The target is ureidoglycolate lyase from Zobellella.

Target sequence: MTLTISAQPLTAAAFAPFGDVIESENQHQFYINDGKALRYHDIARVGIAGSEAHVGISLVDVSPWSLPLAVTLMEKHPKGSQAFIPLDDQPFLILVAPCGTTPAPGDIRAFVSNGRQGINYHADTWHHPIVSLQDQQRFIIVDRIGKDDNCDLHHLEPGQLEVVLG

Starting minibinder: ESEPEREAREILERDDLSSHFKQQQLLQLARQGGEAARAVFDVYRAKRGSASPANRKFAENLRVLAVVPPEAAEFRELLRRE

Computed backbone of the complex, before any changes:
Amino acid sequence: MTLTISAQPLTAAAFAPFGDVIESENQHQFYINDGKALRYHDIARVGIAGSEAHVGISLVDVSPWSLPLAVTLMEKHPKGSQAFIPLDDQPFLILVAPCGTTPAPGDIRAFVSNGRQGINYHADTWHHPIVSLQDQQRFIIVDRIGKDDNCDLHHLEPGQLEVVLG
Amino acid sequence: ESEPEREAREILERDDLSSHFKQQQLLQLARQGGEAARAVFDVYRAKRGSASPANRKFAENLRVLAVVPPEAAEFRELLRRE
């Protein structure tokens, strides 16, 4: 029997156990440069472990995935946070589970962005690769660059879990 | 050393890629089938049998990734027979 879950709106409150939502809403904000810029301050923090690693900025182009999404793989990065900041206003789908033990299908939460949001996964948070929905979508990634292992994987058998938009 | 064996060795020797990206590139090579799938399977087998926990995790991640589309069908069949 396949568990089917509907993606819920991405909100900072619902996402807080998994990471940060990068958005202007409800931020500490103030004007700088004689009022020429409004800064939304300190929304997300990048963290990494390991003295021979560094923070890098990368681009990724994500091809759209099919819905219903059959969930077969979750991953996590124990040694650093990972931010995905879209360069357009397309919604995208986020699947996460709490850090700790490997996720059962029932532990997985699904969110859909509103087109004005990025995310920053906390280190060690289980997640699916970013799911673009309609068109190829480009993201800025801010994450750990290092040669050592930083990726734990968990496989789910096809047909255990599907995600729909609603 | 065959051409696919050389390609697999060169992926493993990259000093600018994480283990995870090396695993993904090896599976992309294995999607060619034939000698390429065998070359990647030989890497898998050597790392699975290694005393190094890092090498064994590398092999485990290769096996897990092999079931994600697009699939490396011949490599996955070799895994199933093992």

Every structure and every change in binding described here is a computer prediction, not a measurement.

The first design makes the swap N61M in the binder's fourth helix, where Asn61 hydrogen-bonds to the backbone of the target's Cys151 and rests against its Leu153. Relative to the starting binder, N61M is predicted to be very detrimental to binding. No reliable bound arrangement emerges. Methionine lacks asparagine's amide, so losing the hydrogen bond is a plausible cause.

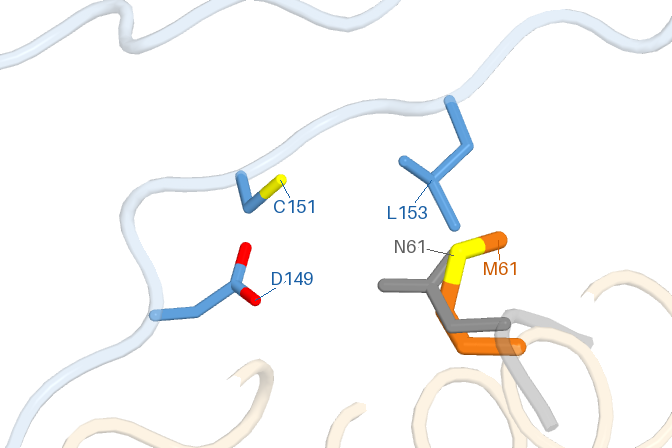
N61M near the target's Asp149, Cys151 and Leu153, with the old side chain gray, the new one orange and target residues blue. Here and below, any dashes link polar atoms that lie close in one sampled model; some don't hold up in repeat predictions, and the text doesn't count them.

Next is D15G, in a binder loop where Asp15 only grazes the target's Lys147. Introduced into this binder, it is a neutral change for predicted binding, and is not kept. Glycine grazes Lys147 too, suggesting that the acidic side chain contributes little.

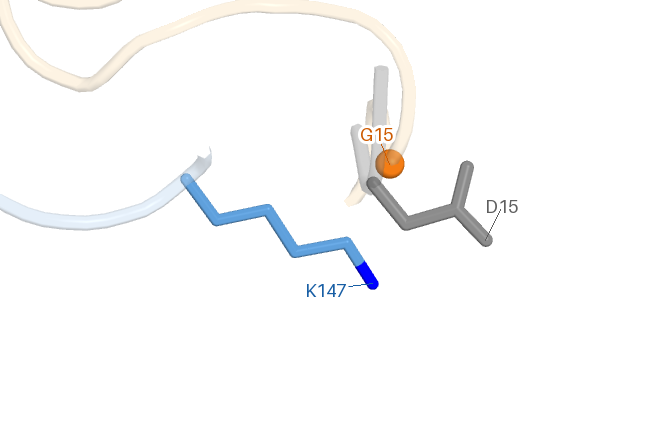
D15G beside the target's Lys147.

S18Q changes a nearby loop serine that brushes the target's Gly146 and Lys147. This swap strengthens the modelled interaction and gives a new running best. Gln18 lies against the target's Ile145 and hydrogen-bonds to the backbone of Gly146, probably because its longer side chain spans a gap that serine cannot.

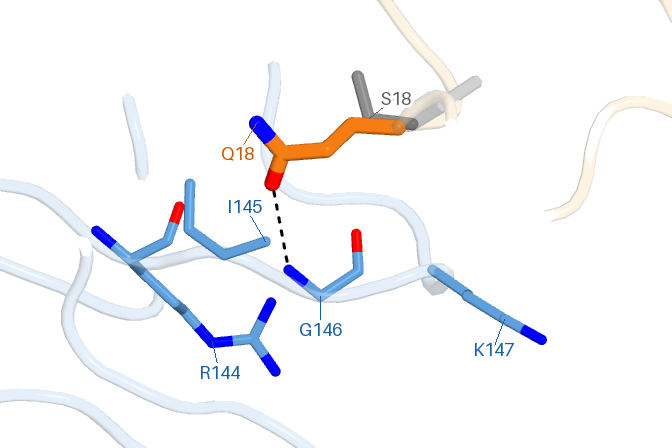
S18Q with target residues Arg144 through Lys147.

E60R/N61D pairs two swaps in helix 4. Glu60 has no lasting contact with the target, while Asn61 bonds to the Cys151 backbone. With both applied, predicted binding goes down. Arg60 finds no steady partner, and Asp61 still touches Leu153 but loses the hydrogen bond, as does Gln18 at Gly146. Aspartate cannot donate a hydrogen bond as asparagine can, which may matter, though neither swap is tested alone.

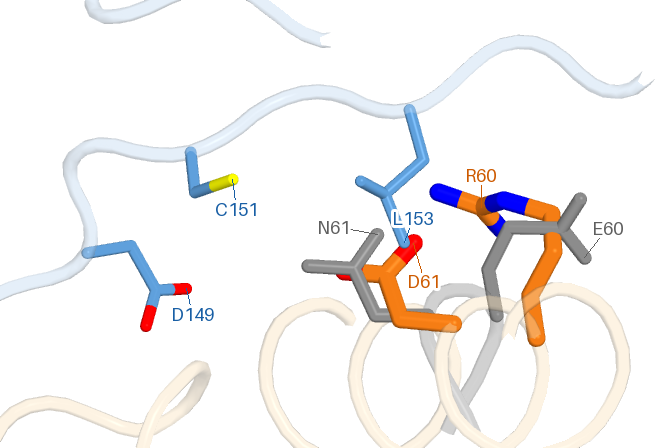
E60R/N61D near the target's Asp149, Cys151 and Leu153.

K57L/N61E replaces Asn61 along with its helix neighbor Lys57, which forms salt bridges with the target's Asp149 and Asp152 and also hydrogen-bonds to the Cys151 backbone. The pair is likely to be far worse for binding than the running best. The model cannot place this binder with confidence. Removing a positive charge and adding a negative one beside an acidic patch could explain that, but the effects cannot be separated.

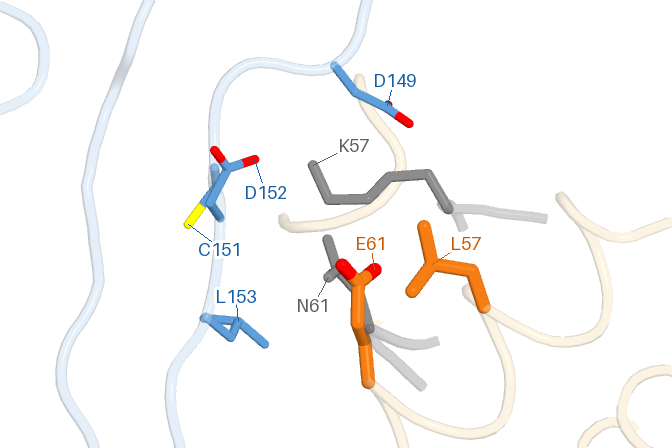
K57L/N61E with the target's Asp149, Cys151, Asp152 and Leu153.

V68P alters the loop just after helix 4, where the binder's Val68 sits against the target's Leu73. Here the prediction is a setback for binding. Pro68 leaves Leu73 and only skims the target's Thr72, so its rigid ring seems a poor substitute for valine's branched side chain.

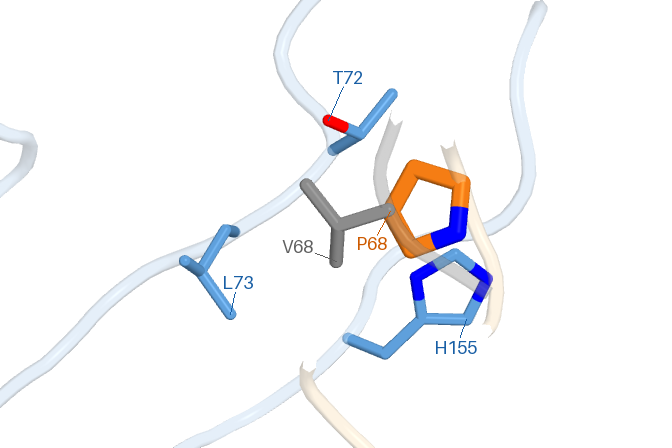
V68P near the target's Thr72, Leu73 and His155.

D15G returns, now alongside Gln18, with Asp15 still only just reaching Lys147. It leaves the computed interaction essentially alone, and the running best stands. Gly15 keeps the faint contact. The hydrogen bond from Lys57 to Cys151 drops out, at no evident cost.

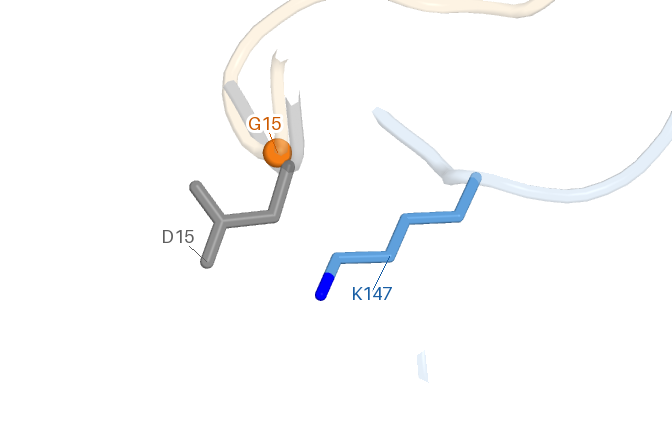
D15G and the target's Lys147.

N61W puts a large aromatic ring in place of the asparagine that touches Cys151 and Leu153. With this swap, binding is expected to fall sharply, and no dependable complex is found. All the replacements at 61 remove the short amide, and all those designs fare worse, suggesting that both its size and its hydrogen bonding suit the site.

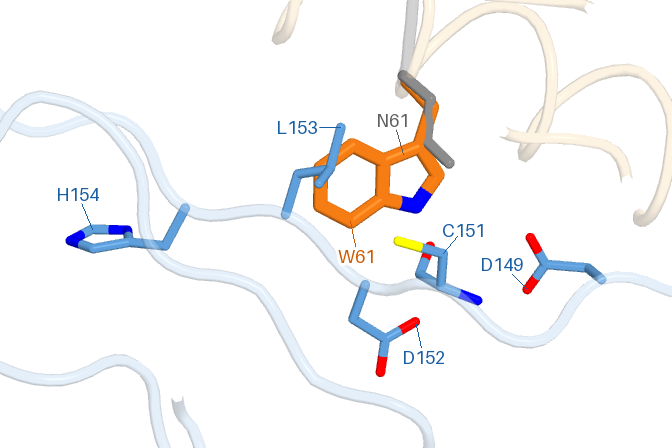
N61W, overlaid on the earlier design's pose, with the target's Asp149 and Cys151 through His154.

L65V shortens the helix 4 leucine that presses against the target's Leu153. Compared with the running best, it is likely to be highly detrimental to binding. Val65 hardly reaches Leu153, and the Gln18 hydrogen bond disappears. Valine is hydrophobic too, but apparently too short to fill this space.

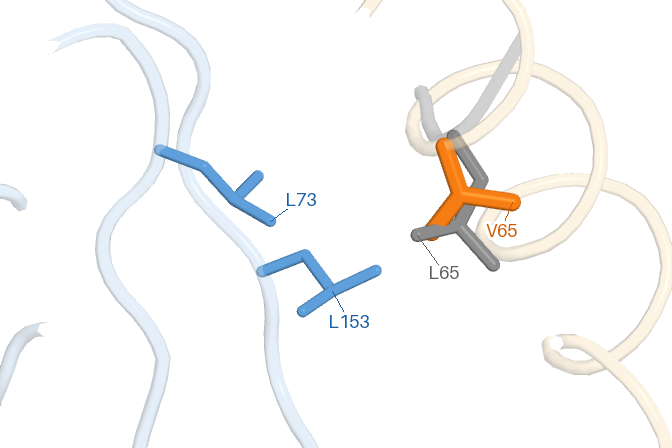
L65V with the target's Leu73 and Leu153.

V68R offers a long, charged side chain where valine meets the target's Leu73. In this binder, it is a predicted setback. Arg68 still lies against Leu73, but Gln18 again loses its hydrogen bond. The hydrophobic neighbor may prefer a compact, nonpolar partner, although the contacts alone do not settle this.

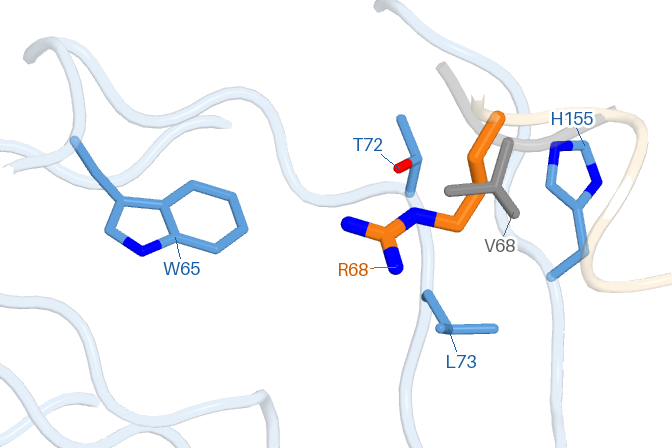
V68R among the target's Trp65, Thr72, Leu73 and His155.

S19P changes a serine at the start of the binder's second helix that lightly touches the target's Lys147. The swap strengthens the predicted interaction and joins S18Q in the running best. Pro19 nestles against the target's Lys147 and Asp148. Proline often suits the first turn of a helix, and its ring offers more packing surface, which may outweigh the accompanying loss of the Gln18 hydrogen bond.

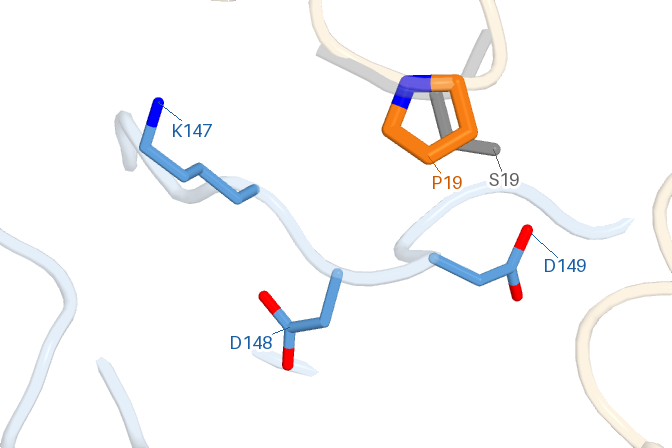
S19P with the target's Lys147, Asp148 and Asp149.

L65V is tried with Pro19 in place, again trimming the leucine that rests on Leu153. Modelled binding goes down steeply. Val65 scarcely meets Leu153, and although Pro19 gains contact with Asp149, the binder's His20 comes away from Leu153 and its Pro69 from Thr72. Leu65 may therefore help seat the surrounding interface.

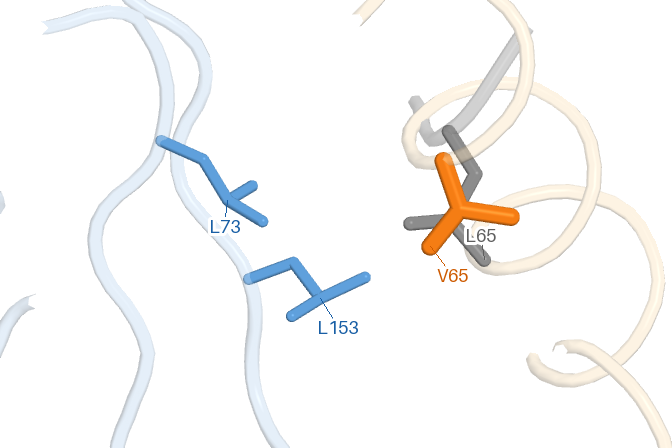
L65V beside the target's Leu73 and Leu153.

L65W enlarges that same partner of Leu153. It is likely to bind much less well than the running best. Trp65 touches both Leu73 and Leu153, yet His20 loses its contact with Leu153. With smaller and larger residues both faring badly, this position seems to need a close fit.

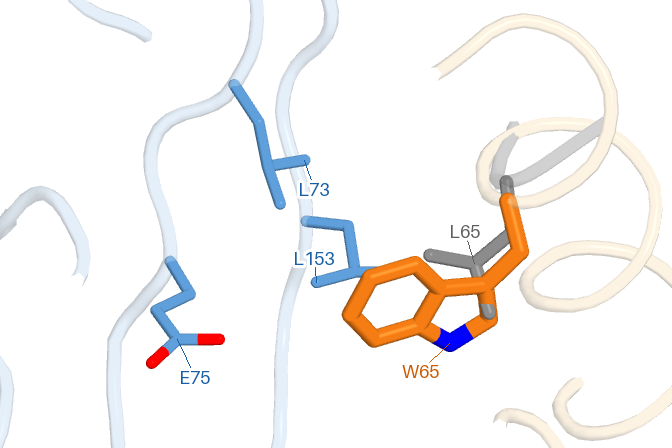
L65W with the target's Leu73, Glu75 and Leu153.

V68A cuts the valine against Leu73 back to a methyl group. This is a major setback for computed binding. Ala68 gives up Leu73 and only brushes the target's Thr72 and His155, while His20 slips off Leu153. Together with proline and arginine, this suggests that position 68 needs both reach and a nonpolar shape like valine's.

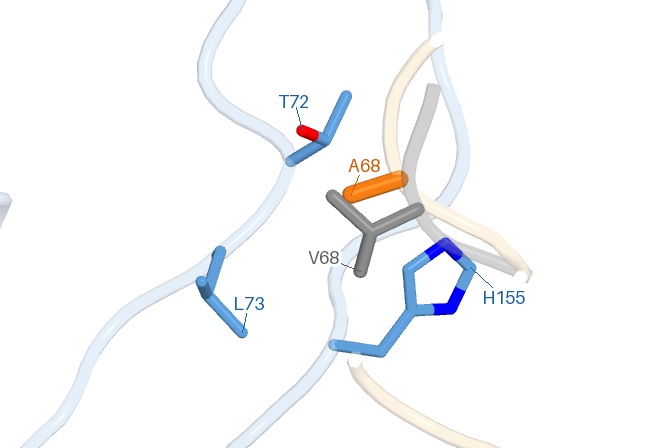
V68A near the target's Thr72, Leu73 and His155.

D15G comes up in the Pro19 background, where the backbone of Asp15 hydrogen-bonds to the target's Lys147. The swap leaves the predicted interaction about the same and is not adopted. Glycine makes the same bond, as a backbone contact needs no particular side chain.

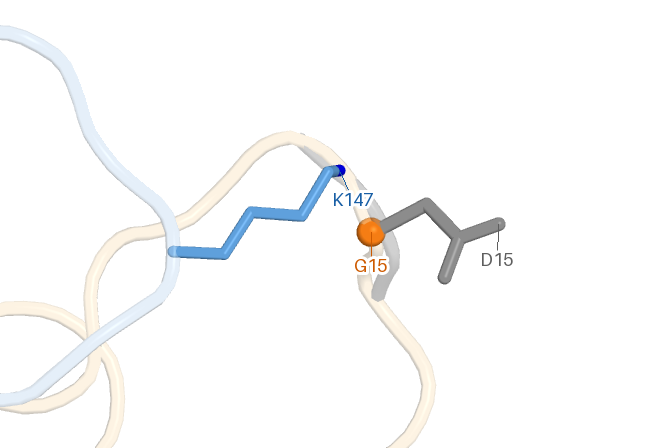
D15G next to the target's Lys147.

V67E/E71N changes a helix 4 valine that lies against the target's His155 and a loop glutamate with no persistent target contact. When both are applied, predicted binding goes up, and this design becomes the running best. Glu67 still packs against His155, and Asn71 stays clear of steady contact. Glutamate may complement histidine's polar ring, but no new bond appears, and neither swap can be credited alone.

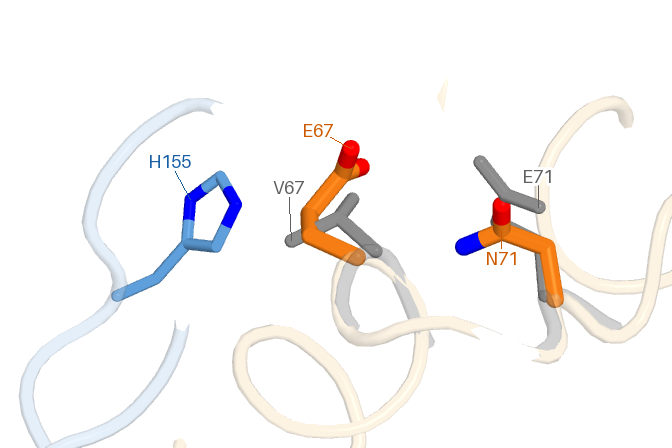
V67E/E71N with the target's His155.

The best design overall carries S18Q/S19P/V67E/E71N. It is predicted to bind far better than the starting binder, with a confidently modelled interface.

Final sequence: ESEPEREAREILERDDLQPHFKQQQLLQLARQGGEAARAVFDVYRAKRGSASPANRKFAENLRVLAEVPPNAAEFRELLRRE

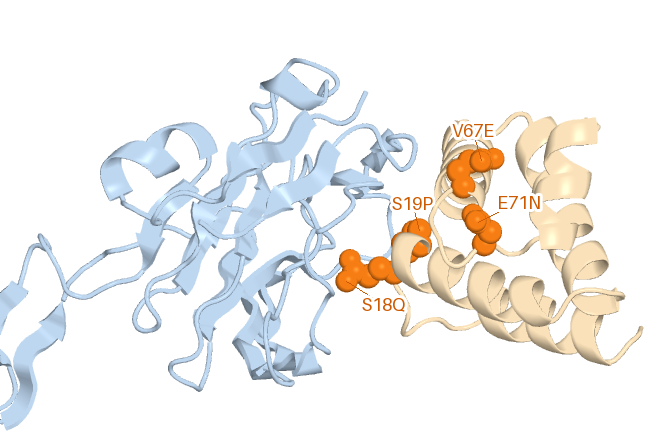
The final complex, with the target pale blue, the binder pale orange and the side chains changed from the start as orange spheres.

The predictions favor a binder that grips the target's stretch from Lys147 to His155, along with nearby Thr72 and Leu73. On the polar side, they favor asparagine at binder position 61 for the Cys151 backbone, and keeping Lys57's positive charge beside Asp149 and Asp152, though that lysine is never changed alone. On the hydrophobic side, they favor leucine at 65 against Leu153, flanked by His20 and Val64, and valine at 68 against Leu73, with Pro69 on Thr72.

At the edges, proline at 19 suits the target's Lys147 and Asp148. Glutamine at 18 helps when introduced, although its hydrogen bond does not persist, and Glu67 by His155 is supported only in combination with Asn71. Position 15 accepts aspartate or glycine equally. The changes to avoid, by these predictions, are giving up the amide at 61, shrinking or enlarging Leu65, and trading Val68 for something tiny, rigid or long and charged.